Interviewer: What is the target?

Designer: A DUF3467 domain-containing protein from Paucidesulfovibrio, possibly just one domain of it. The binder is an antibody Fv.

Interviewer: Here are the sequences, each chain numbered sequentially, with HC for heavy and LC for light.

Target: MGKQAVDQKGNALHIQADPELEYQYYDIFNVYVGAEEVVLELGNRHRSDPATGVVHQRVVLSPGTARRLVRTLGQGLETMEKKIRSALDEAGKYPTN

Starting binder: VH: QVQLQESGAEVMKPGASVKISCKATGYTSTYEAFEWMKQRPGGGLEYIGEIIQKTGKIYYNEKFKGKATFTADTSSNTAYMQLSSLTSEDSAVYYCARWENLRSYWGQGTTLTVSS VL: DIELTQSPATLSVTPGDSVSLSCRASQSVDRRLHWYQQKSHEPPRLLIKYASQRSSGIPSRFSGSGSGTDFTLSINSVETEDFGMYFCGQDDDLPLTFGGGTKLEIK

The two are predicted to dock like this:
């Protein structure tokens, strides 16, 4: 079960997306935090220069929205880590040697 | 939108040298490279190397060091690959390519035939 | 050099069939594995970038999956224009390398 999306006030939302909306994979980021705005720069490591990252997307959030995003990401990752640990523990209980 | 136009097909004798060009039109970023690939008939793709024209930074695949030499002309947005000391093993289609804004653009290919 | 091994070498199918093509890397490339289609006498065309993301204009019948060393390209309900060669390529480490290809041909 995924997390429910919420607005700035915490109200639950129903999410819609155009079927044509493409997913993008990013493996680098940079973050600027100010009093009025948080900017996420997302991108990818350069194909041939490993010391270079190429920014492909800039996302602007309010500080409040950014704080909620961090919390939601943290909770989701913790849940996924617990699932992995449980699967490994079950494998250890019933060795396949 | 980027388009890459390569120079035309070449027929060469063993021992000669050839220079293949790749002209880009449309927006090209300063940090992306002109990449070069070789494809023998019925074969797979081999990466020869690349050049970033803004900085002049070059990478050669070890297999092609001494065979391929890259140059570029920033004013015409054109990259060049010279192949030296040609043998029959150099007969192939040669592609230039660019990775721009998460898209892959390829030239039409340059067929090189080396025959005695 | 990172070796990419594609299998099978050839798939013979009838239009409408669904197929899966395999690409295996000699070491992890994370998600930096891309799929290309090449038709006769044409340059390669990017289909899938970063293992699972369709490139612009690619029909939804093409999908990709995998991470690390094992990758799959799936074509749901093959159409006549899909016949040709399919290559995987990695850009996690230099030199850039490609698989040997899978030929998709009409049965």
């Amino acid at each position: 079960m995924g997390k429910q999306a919420v607005d700035q006030k915490g109200n639950a939302l129903h999410i819609q997306a155009d079927p044509e909306l493409e997913y993008q994979y990013y493996d680098i980021f940079n973050v600027y935090v100010g009093a009025e705005e948080v900017v996420l720069e997302l991108g990818n490591r350069h194909r041939s220069d490993p010391a270079t990252g190429v920014v492909h997307q800039r996302v602007v959030l309010s500080p409040g929205t950014a704080r909620r995003l961090v919390r939601t990401l943290g909770q989701g990752l913790e849940t996924m880590e617990k699932k992995i640990r449980s699967a490994l523990d079950e494998a250890g209980k019933y060795p396949t040697n | 939108q980027v388009q890459l136009q390569e120079s035309g097909a070449e027929v060469m004798k063993p021992g000669a040298s050839v220079k293949i060009s790749c002209k880009a039109t449309g927006y090209t970023s300063t940090y992306e490279a002109f990449e070069w690939m070789k494809q023998r008939p019925g074969g797979g793709l081999e990466y020869i190397g690349e050049i970033i024209q803004k900085t002049g930074k070059i990478y050669y695949n070890e297999k092609f060091k001494g065979k391929a030499t890259f140059t570029a002309d920033t004013s015409s947005n054109t990259a060049y690959m010279q192949l030296s000391s040609l043998t029959s093993e150099d007969s192939a289609v040669y592609y230039c390519a660019r990775w721009e804004n998460l898209r892959s653009y390829w030239g039409q290919g340059t067929t090189l035939t080396v025959s005695s | 050099d990172i070796e990419l091994t594609q299998s099978p070498a050839t798939l013979s199918v009838t239009p409408g069939d669904s197929v899966s093509l395999s690409c295996r890397a000699s070491q992890s490339v994370d998600r930096r594995l891309h799929w290309y289609q090449q038709k006769s006498h044409e340059p390669p065309r990017l289909l899938i970038k970063y293992a699972s993301q369709r490139s612009s204009g690619i029909p939804s019948r093409f999908s990709g999956s995998g991470s690390g060393t094992d990758f799959t390209l799936s074509i749901n309900s093959v159409e006549t224009e899909d016949f040709g060669m399919y290559f995987c390529g990695q850009d996690d480490d230099l030199p850039l390398t490609f698989g040997g290809g899978t030929k998709l041909e009409i049965k």

Where is the site?

Designer: It covers target Glu22 to Asp27 and Asn44 to Pro50, mostly loops, plus Val54 and His56 in a strand. Every structure and outcome here is computed, not measured.

Interviewer: The first trial combines HC W99L, LC D30Y and LC D91S. HC Trp99 and LC Asp91 pack against target Arg47, Asp91 with a salt bridge, while LC Asp30 grazes target Tyr25. Is predicted binding up, down or flat?

Designer: Far down, with no reliable pose. Changing two partners of Arg47 may be responsible, but no mutation is isolated.

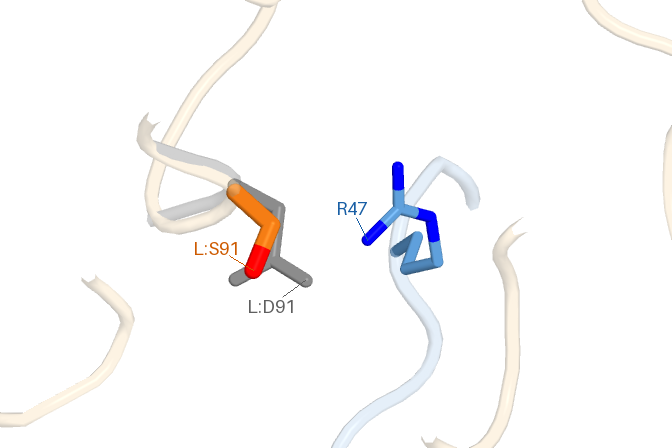
LC D91S near target Arg47, overlaid on the parent's pose, with the old side chain gray, the new orange and the target blue. Dashes in these pictures mark polar contacts in a single prediction; a bond that most other predictions lack is treated as absent in the text.

Interviewer: HC Tyr31 hydrogen-bonds through its backbone to target His46. Would dropping HC Y31E mean missing a better predicted binder?

Designer: Yes, it scores better and becomes the parent sequence. The backbone bond stays and HC Glu32 gains a hydrogen bond to His46, though HC Lys57 loses its salt bridge to target Asp49. The benefit may be indirect.

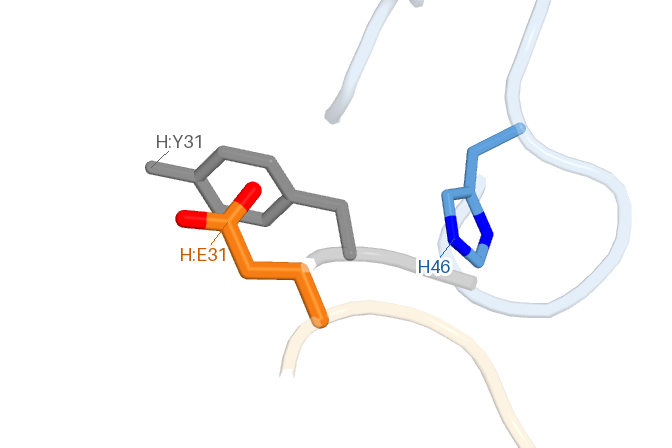
HC Y31E beside target His46.

Interviewer: LC Ser55, in CDR-L2, has no steady target contact. Predicted gain, loss or no change from S55A?

Designer: Essentially no change, so the parent stays. Alanine makes no steady contact either, and only minor contacts shift elsewhere.

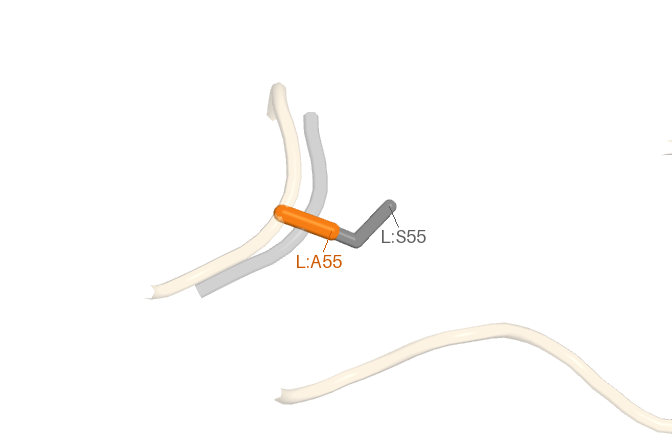
LC S55A, with no target residue close enough to draw.

Interviewer: Next are HC I52V, LC R32A and LC D92H. HC Ile52 brushes target Ser48. LC Arg32 salt-bridges target Asp27 and packs against target Arg45, bonding to its backbone. LC Asp92 salt-bridges and hydrogen-bonds Arg45. Which way does the prediction go?

Designer: Down. Val52 and Ala32 hold no steady contacts, and His92 only skims Arg45. Losing both salt bridges is a likely cause.

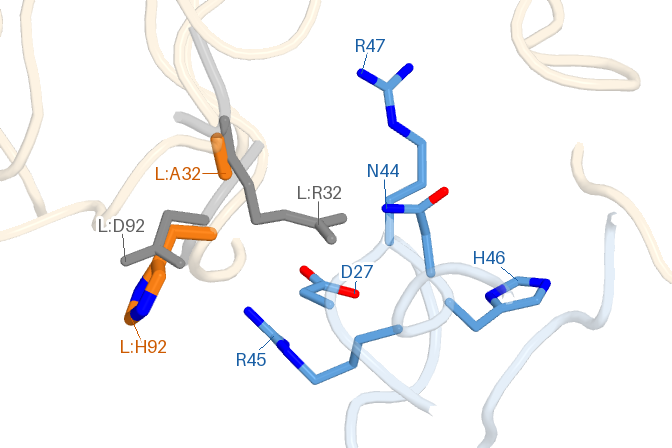
LC R32A and D92H near target Asp27 and Arg45.

Interviewer: HC W99H alone replaces the CDR-H3 tryptophan lying against target Arg47. Would I miss a better binder by skipping it?

Designer: No, predicted binding falls sharply. Histidine still packs against Arg47 and even adds a hydrogen bond. The arginine probably prefers tryptophan's broad, electron-rich ring.

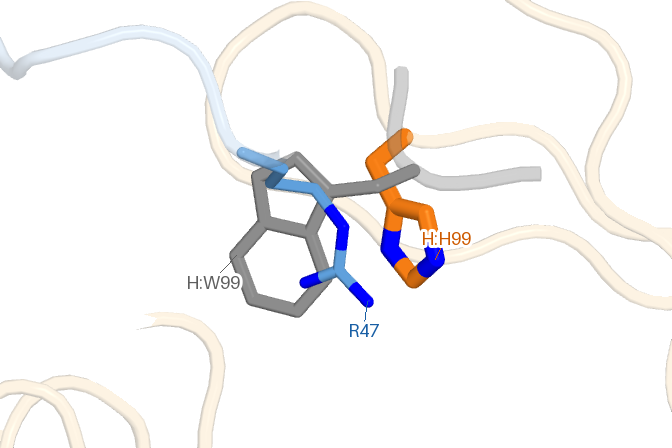
HC W99H beside target Arg47.

Interviewer: Now HC A33Y, LC R31W and LC D91S. HC Ala33 grazes target Ser48, LC Arg31 rests against target Tyr25, and LC Asp91 pairs with target Arg47. Gain, loss or no change?

Designer: A large predicted loss, without a dependable pose. Both variants carrying D91S end this way, which casts suspicion on it, though the two bulky additions could also interfere.

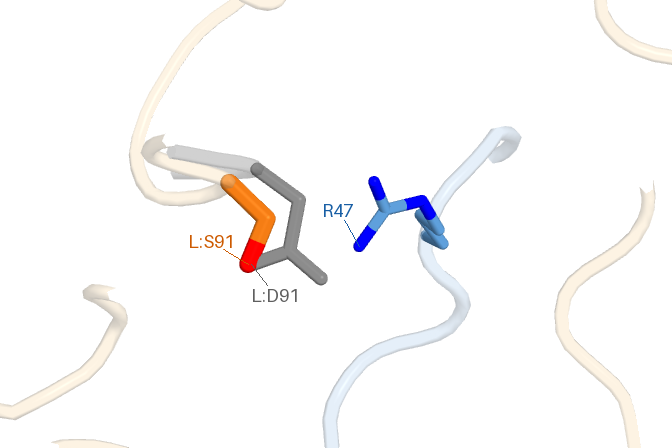
LC D91S near target Arg47.

Interviewer: Take HC E50S, HC L102Q and LC S55A. HC Glu50 packs against and hydrogen-bonds target Ser48, HC Leu102 leans on target His56, and LC Ser55 has no steady partner. Up, down or flat?

Designer: Up in the prediction, making this the parent sequence. Ser50 keeps the hydrogen bond. Gln102 packs against target Gln24 and Tyr25, bonding to Tyr25's backbone and target Asn44. HC Ile52 gains packing on target His46 and Asp49, while HC Glu32 loses its bond. Glutamine's amide plausibly suits this polar patch. S55A alone is neutral, but the two HC mutations cannot be separated.

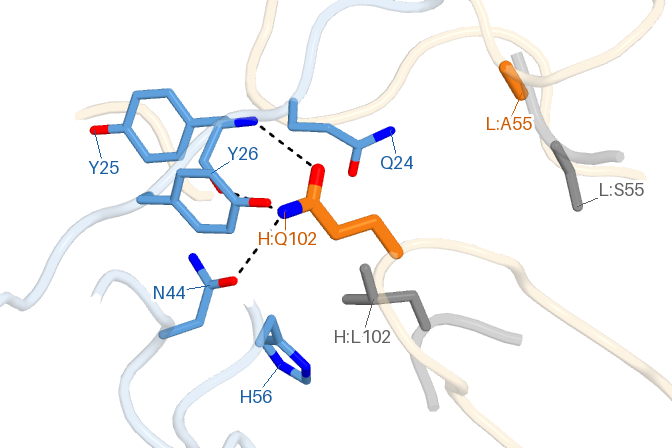
HC L102Q and LC S55A, with target Gln24, Tyr25, Asn44 and His56.

Interviewer: LC Ser56 hydrogen-bonds target Glu22. If I set S56Y aside, do I lose a better binder?

Designer: No, it is predicted to bind about the same, so the parent stays. Tyrosine packs against Glu22 instead, apparently an even trade.

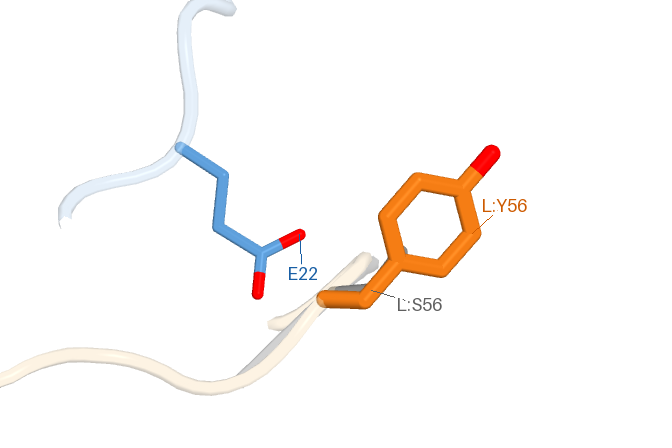
LC S56Y beside target Glu22.

Interviewer: Consider HC E31R, LC K49G and LC D93F. HC Glu31 has its backbone bond to target His46, framework LC Lys49 bonds to target Tyr23's backbone, and LC Asp93 lacks steady contacts. Any predicted gain or loss?

Designer: Neither, so none is kept. Arg31 retains the backbone bond, which may explain why reversing the charge is tolerated. Gly49 and Phe93 make no steady contacts.

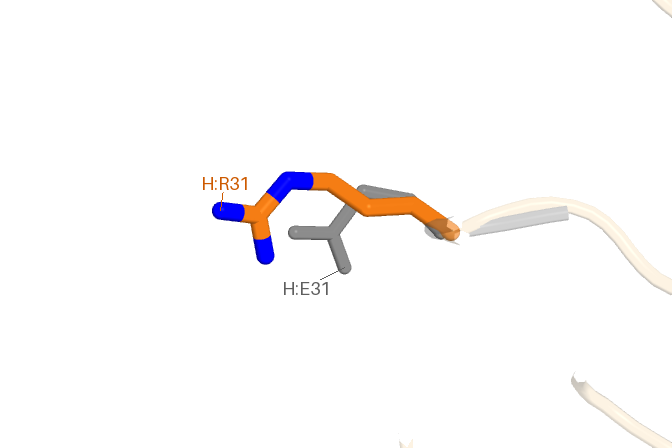
HC E31R, with no target residue close enough to draw.

Interviewer: HC Ile52, in CDR-H2, packs against target His46 and Asp49. Is modelled binding up, down or flat with I52E?

Designer: Down. The packing disappears and the glutamate sits near Asp49, where like charges probably repel. HC Ser50 also loses its bond to target Ser48.

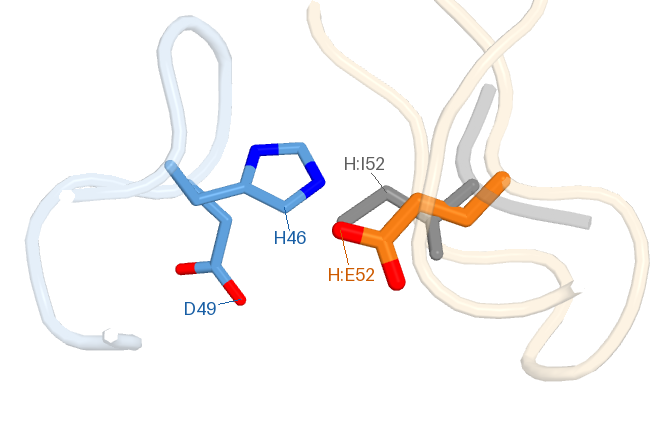
HC I52E near target His46 and Asp49.

Interviewer: LC S56R also replaces the serine bonded to target Glu22. Would omitting it cost me a better binder?

Designer: No, the prediction is about level, and the parent stays. Arginine packs against Glu22 and forms a salt bridge, while LC Arg32 loses packing on target Arg45. Position 56 seems permissive.

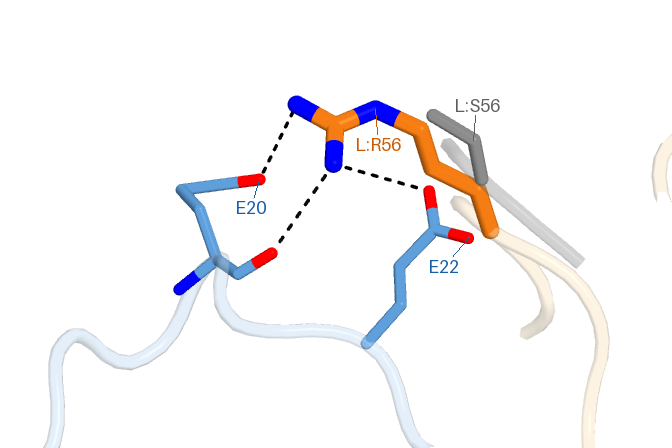
LC S56R near target Glu20 and Glu22.

Interviewer: Next come HC K57L, HC W99D and LC R31L. HC Lys57 packs against and salt-bridges target Asp49, HC Trp99 covers target Arg47, and LC Arg31 touches target Tyr25. Gain, loss or no change?

Designer: A large predicted loss. Both leucines keep their packing, but the Asp49 bridge goes. Asp99 forms a bridge to Arg47 without packing against it. As with histidine, a polar bond seems a poor substitute for the large ring, though other mutations contribute uncertainty here.

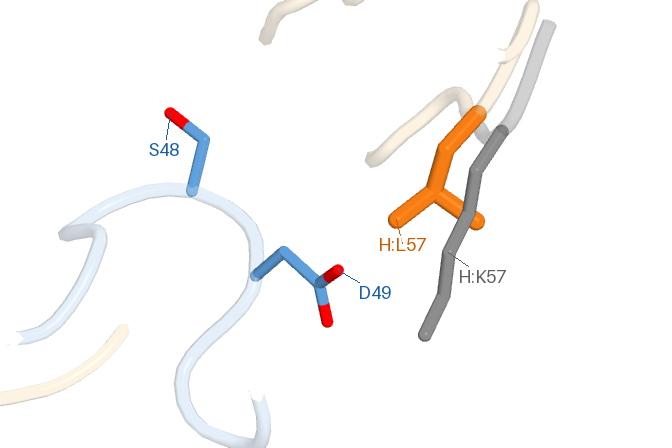
HC K57L near target Ser48 and Asp49.

Interviewer: What about LC R32Q, Y50R and S56G? Arg32 holds target Asp27 and Arg45, Tyr50 packs against target Tyr25 and bonds to Asn44, and Ser56 bonds to target Glu22. Up, down or flat?

Designer: Predicted binding is down. Gln32 keeps only a hydrogen bond to Asp27, and Gly56 hardly reaches Glu22. Arg50 still meets Tyr25 and takes over the Asp27 bridge. That perhaps cannot offset the lost Arg45 and Asn44 contacts.

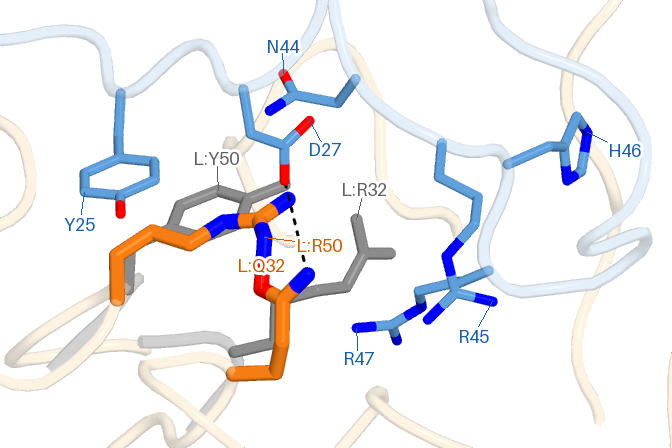
LC R32Q and Y50R near target Tyr25, Asp27, Asn44 and Arg45.

Interviewer: Then HC N101Q, LC D91Y and LC D93Q. HC Asn101 packs against and bonds to target His56, LC Asp91 bridges target Arg47, and LC Asp93 has no steady partner. Would discarding these sacrifice a better binder?

Designer: No, predicted binding declines. Gln101 leaves His56 and brushes target Gln24, while Gln93 grazes target Arg45. Tyr91 packs against Arg47 without a salt bridge, again suggesting that the acid matters.

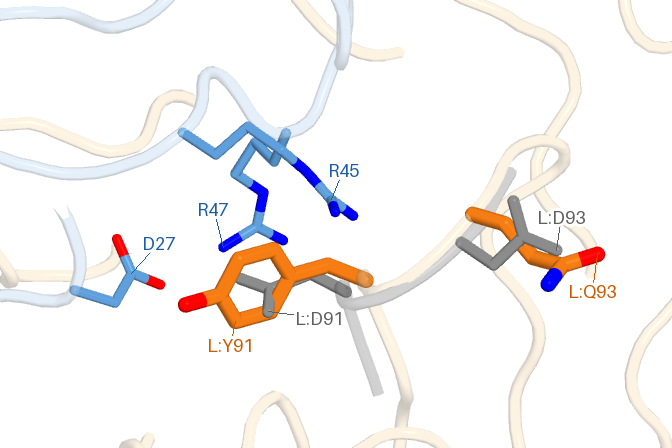
LC D91Y and D93Q near target Asp27, Arg45 and Arg47.

Interviewer: LC Gln53, in CDR-L2, packs against target Tyr23. Gain, loss or no change from Q53Y?

Designer: A predicted gain, so it becomes the parent sequence. Tyrosine also packs against Tyr23, while HC Asn101 loses its hydrogen bond to target His56. Two aromatic rings may fit better, but the contacts alone don't explain it.

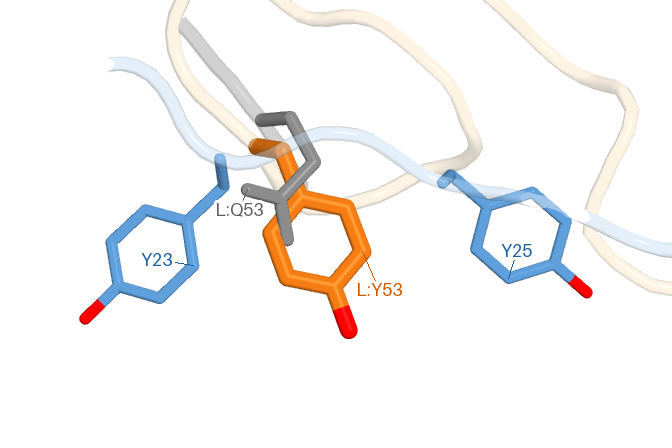
LC Q53Y near target Tyr23 and Tyr25.

Interviewer: Which design is best overall?

Designer: That one, carrying HC Y31E, E50S and L102Q with LC Q53Y and S55A. It is predicted to bind far better than the start, with moderate confidence in the interface.

Final binder: VH: QVQLQESGAEVMKPGASVKISCKATGYTSTEEAFEWMKQRPGGGLEYIGSIIQKTGKIYYNEKFKGKATFTADTSSNTAYMQLSSLTSEDSAVYYCARWENQRSYWGQGTTLTVSS VL: DIELTQSPATLSVTPGDSVSLSCRASQSVDRRLHWYQQKSHEPPRLLIKYASYRASGIPSRFSGSGSGTDFTLSINSVETEDFGMYFCGQDDDLPLTFGGGTKLEIK

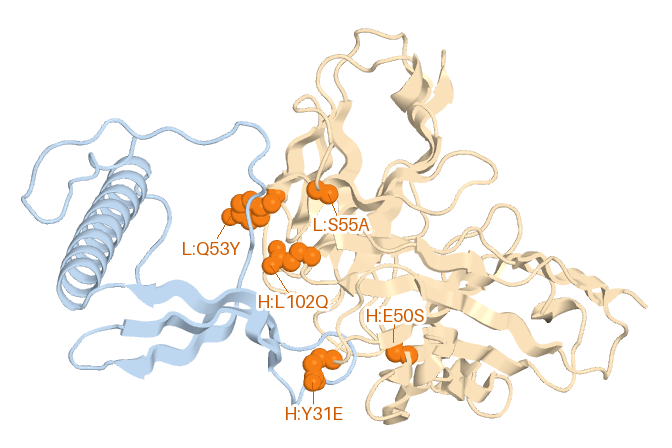
The final complex, with the target pale blue, the binder pale orange and changed side chains as orange spheres.

Interviewer: What does this target want from a binder?

Designer: The predictions favor surrounding target Arg47 with a large ring, HC Trp99, and acids, LC Asp91 and HC Glu35. They favor LC Arg32 and Asp92 across target Asp27 and Arg45, and nonpolar HC Ile52 with basic HC Lys57 beside target Asp49. Along target Tyr23 to Tyr25, they favor tyrosine at LC 53 and hydrogen-bonding glutamine at HC 102. Evidence for LC 32, 91 and 92 and HC 57 and 102 comes only from combined mutations, and HC Glu35 is untested. LC 55 and 56 look tolerant. Avoid shrinking HC Trp99, removing the acid at LC 91, or placing an acid at HC 52.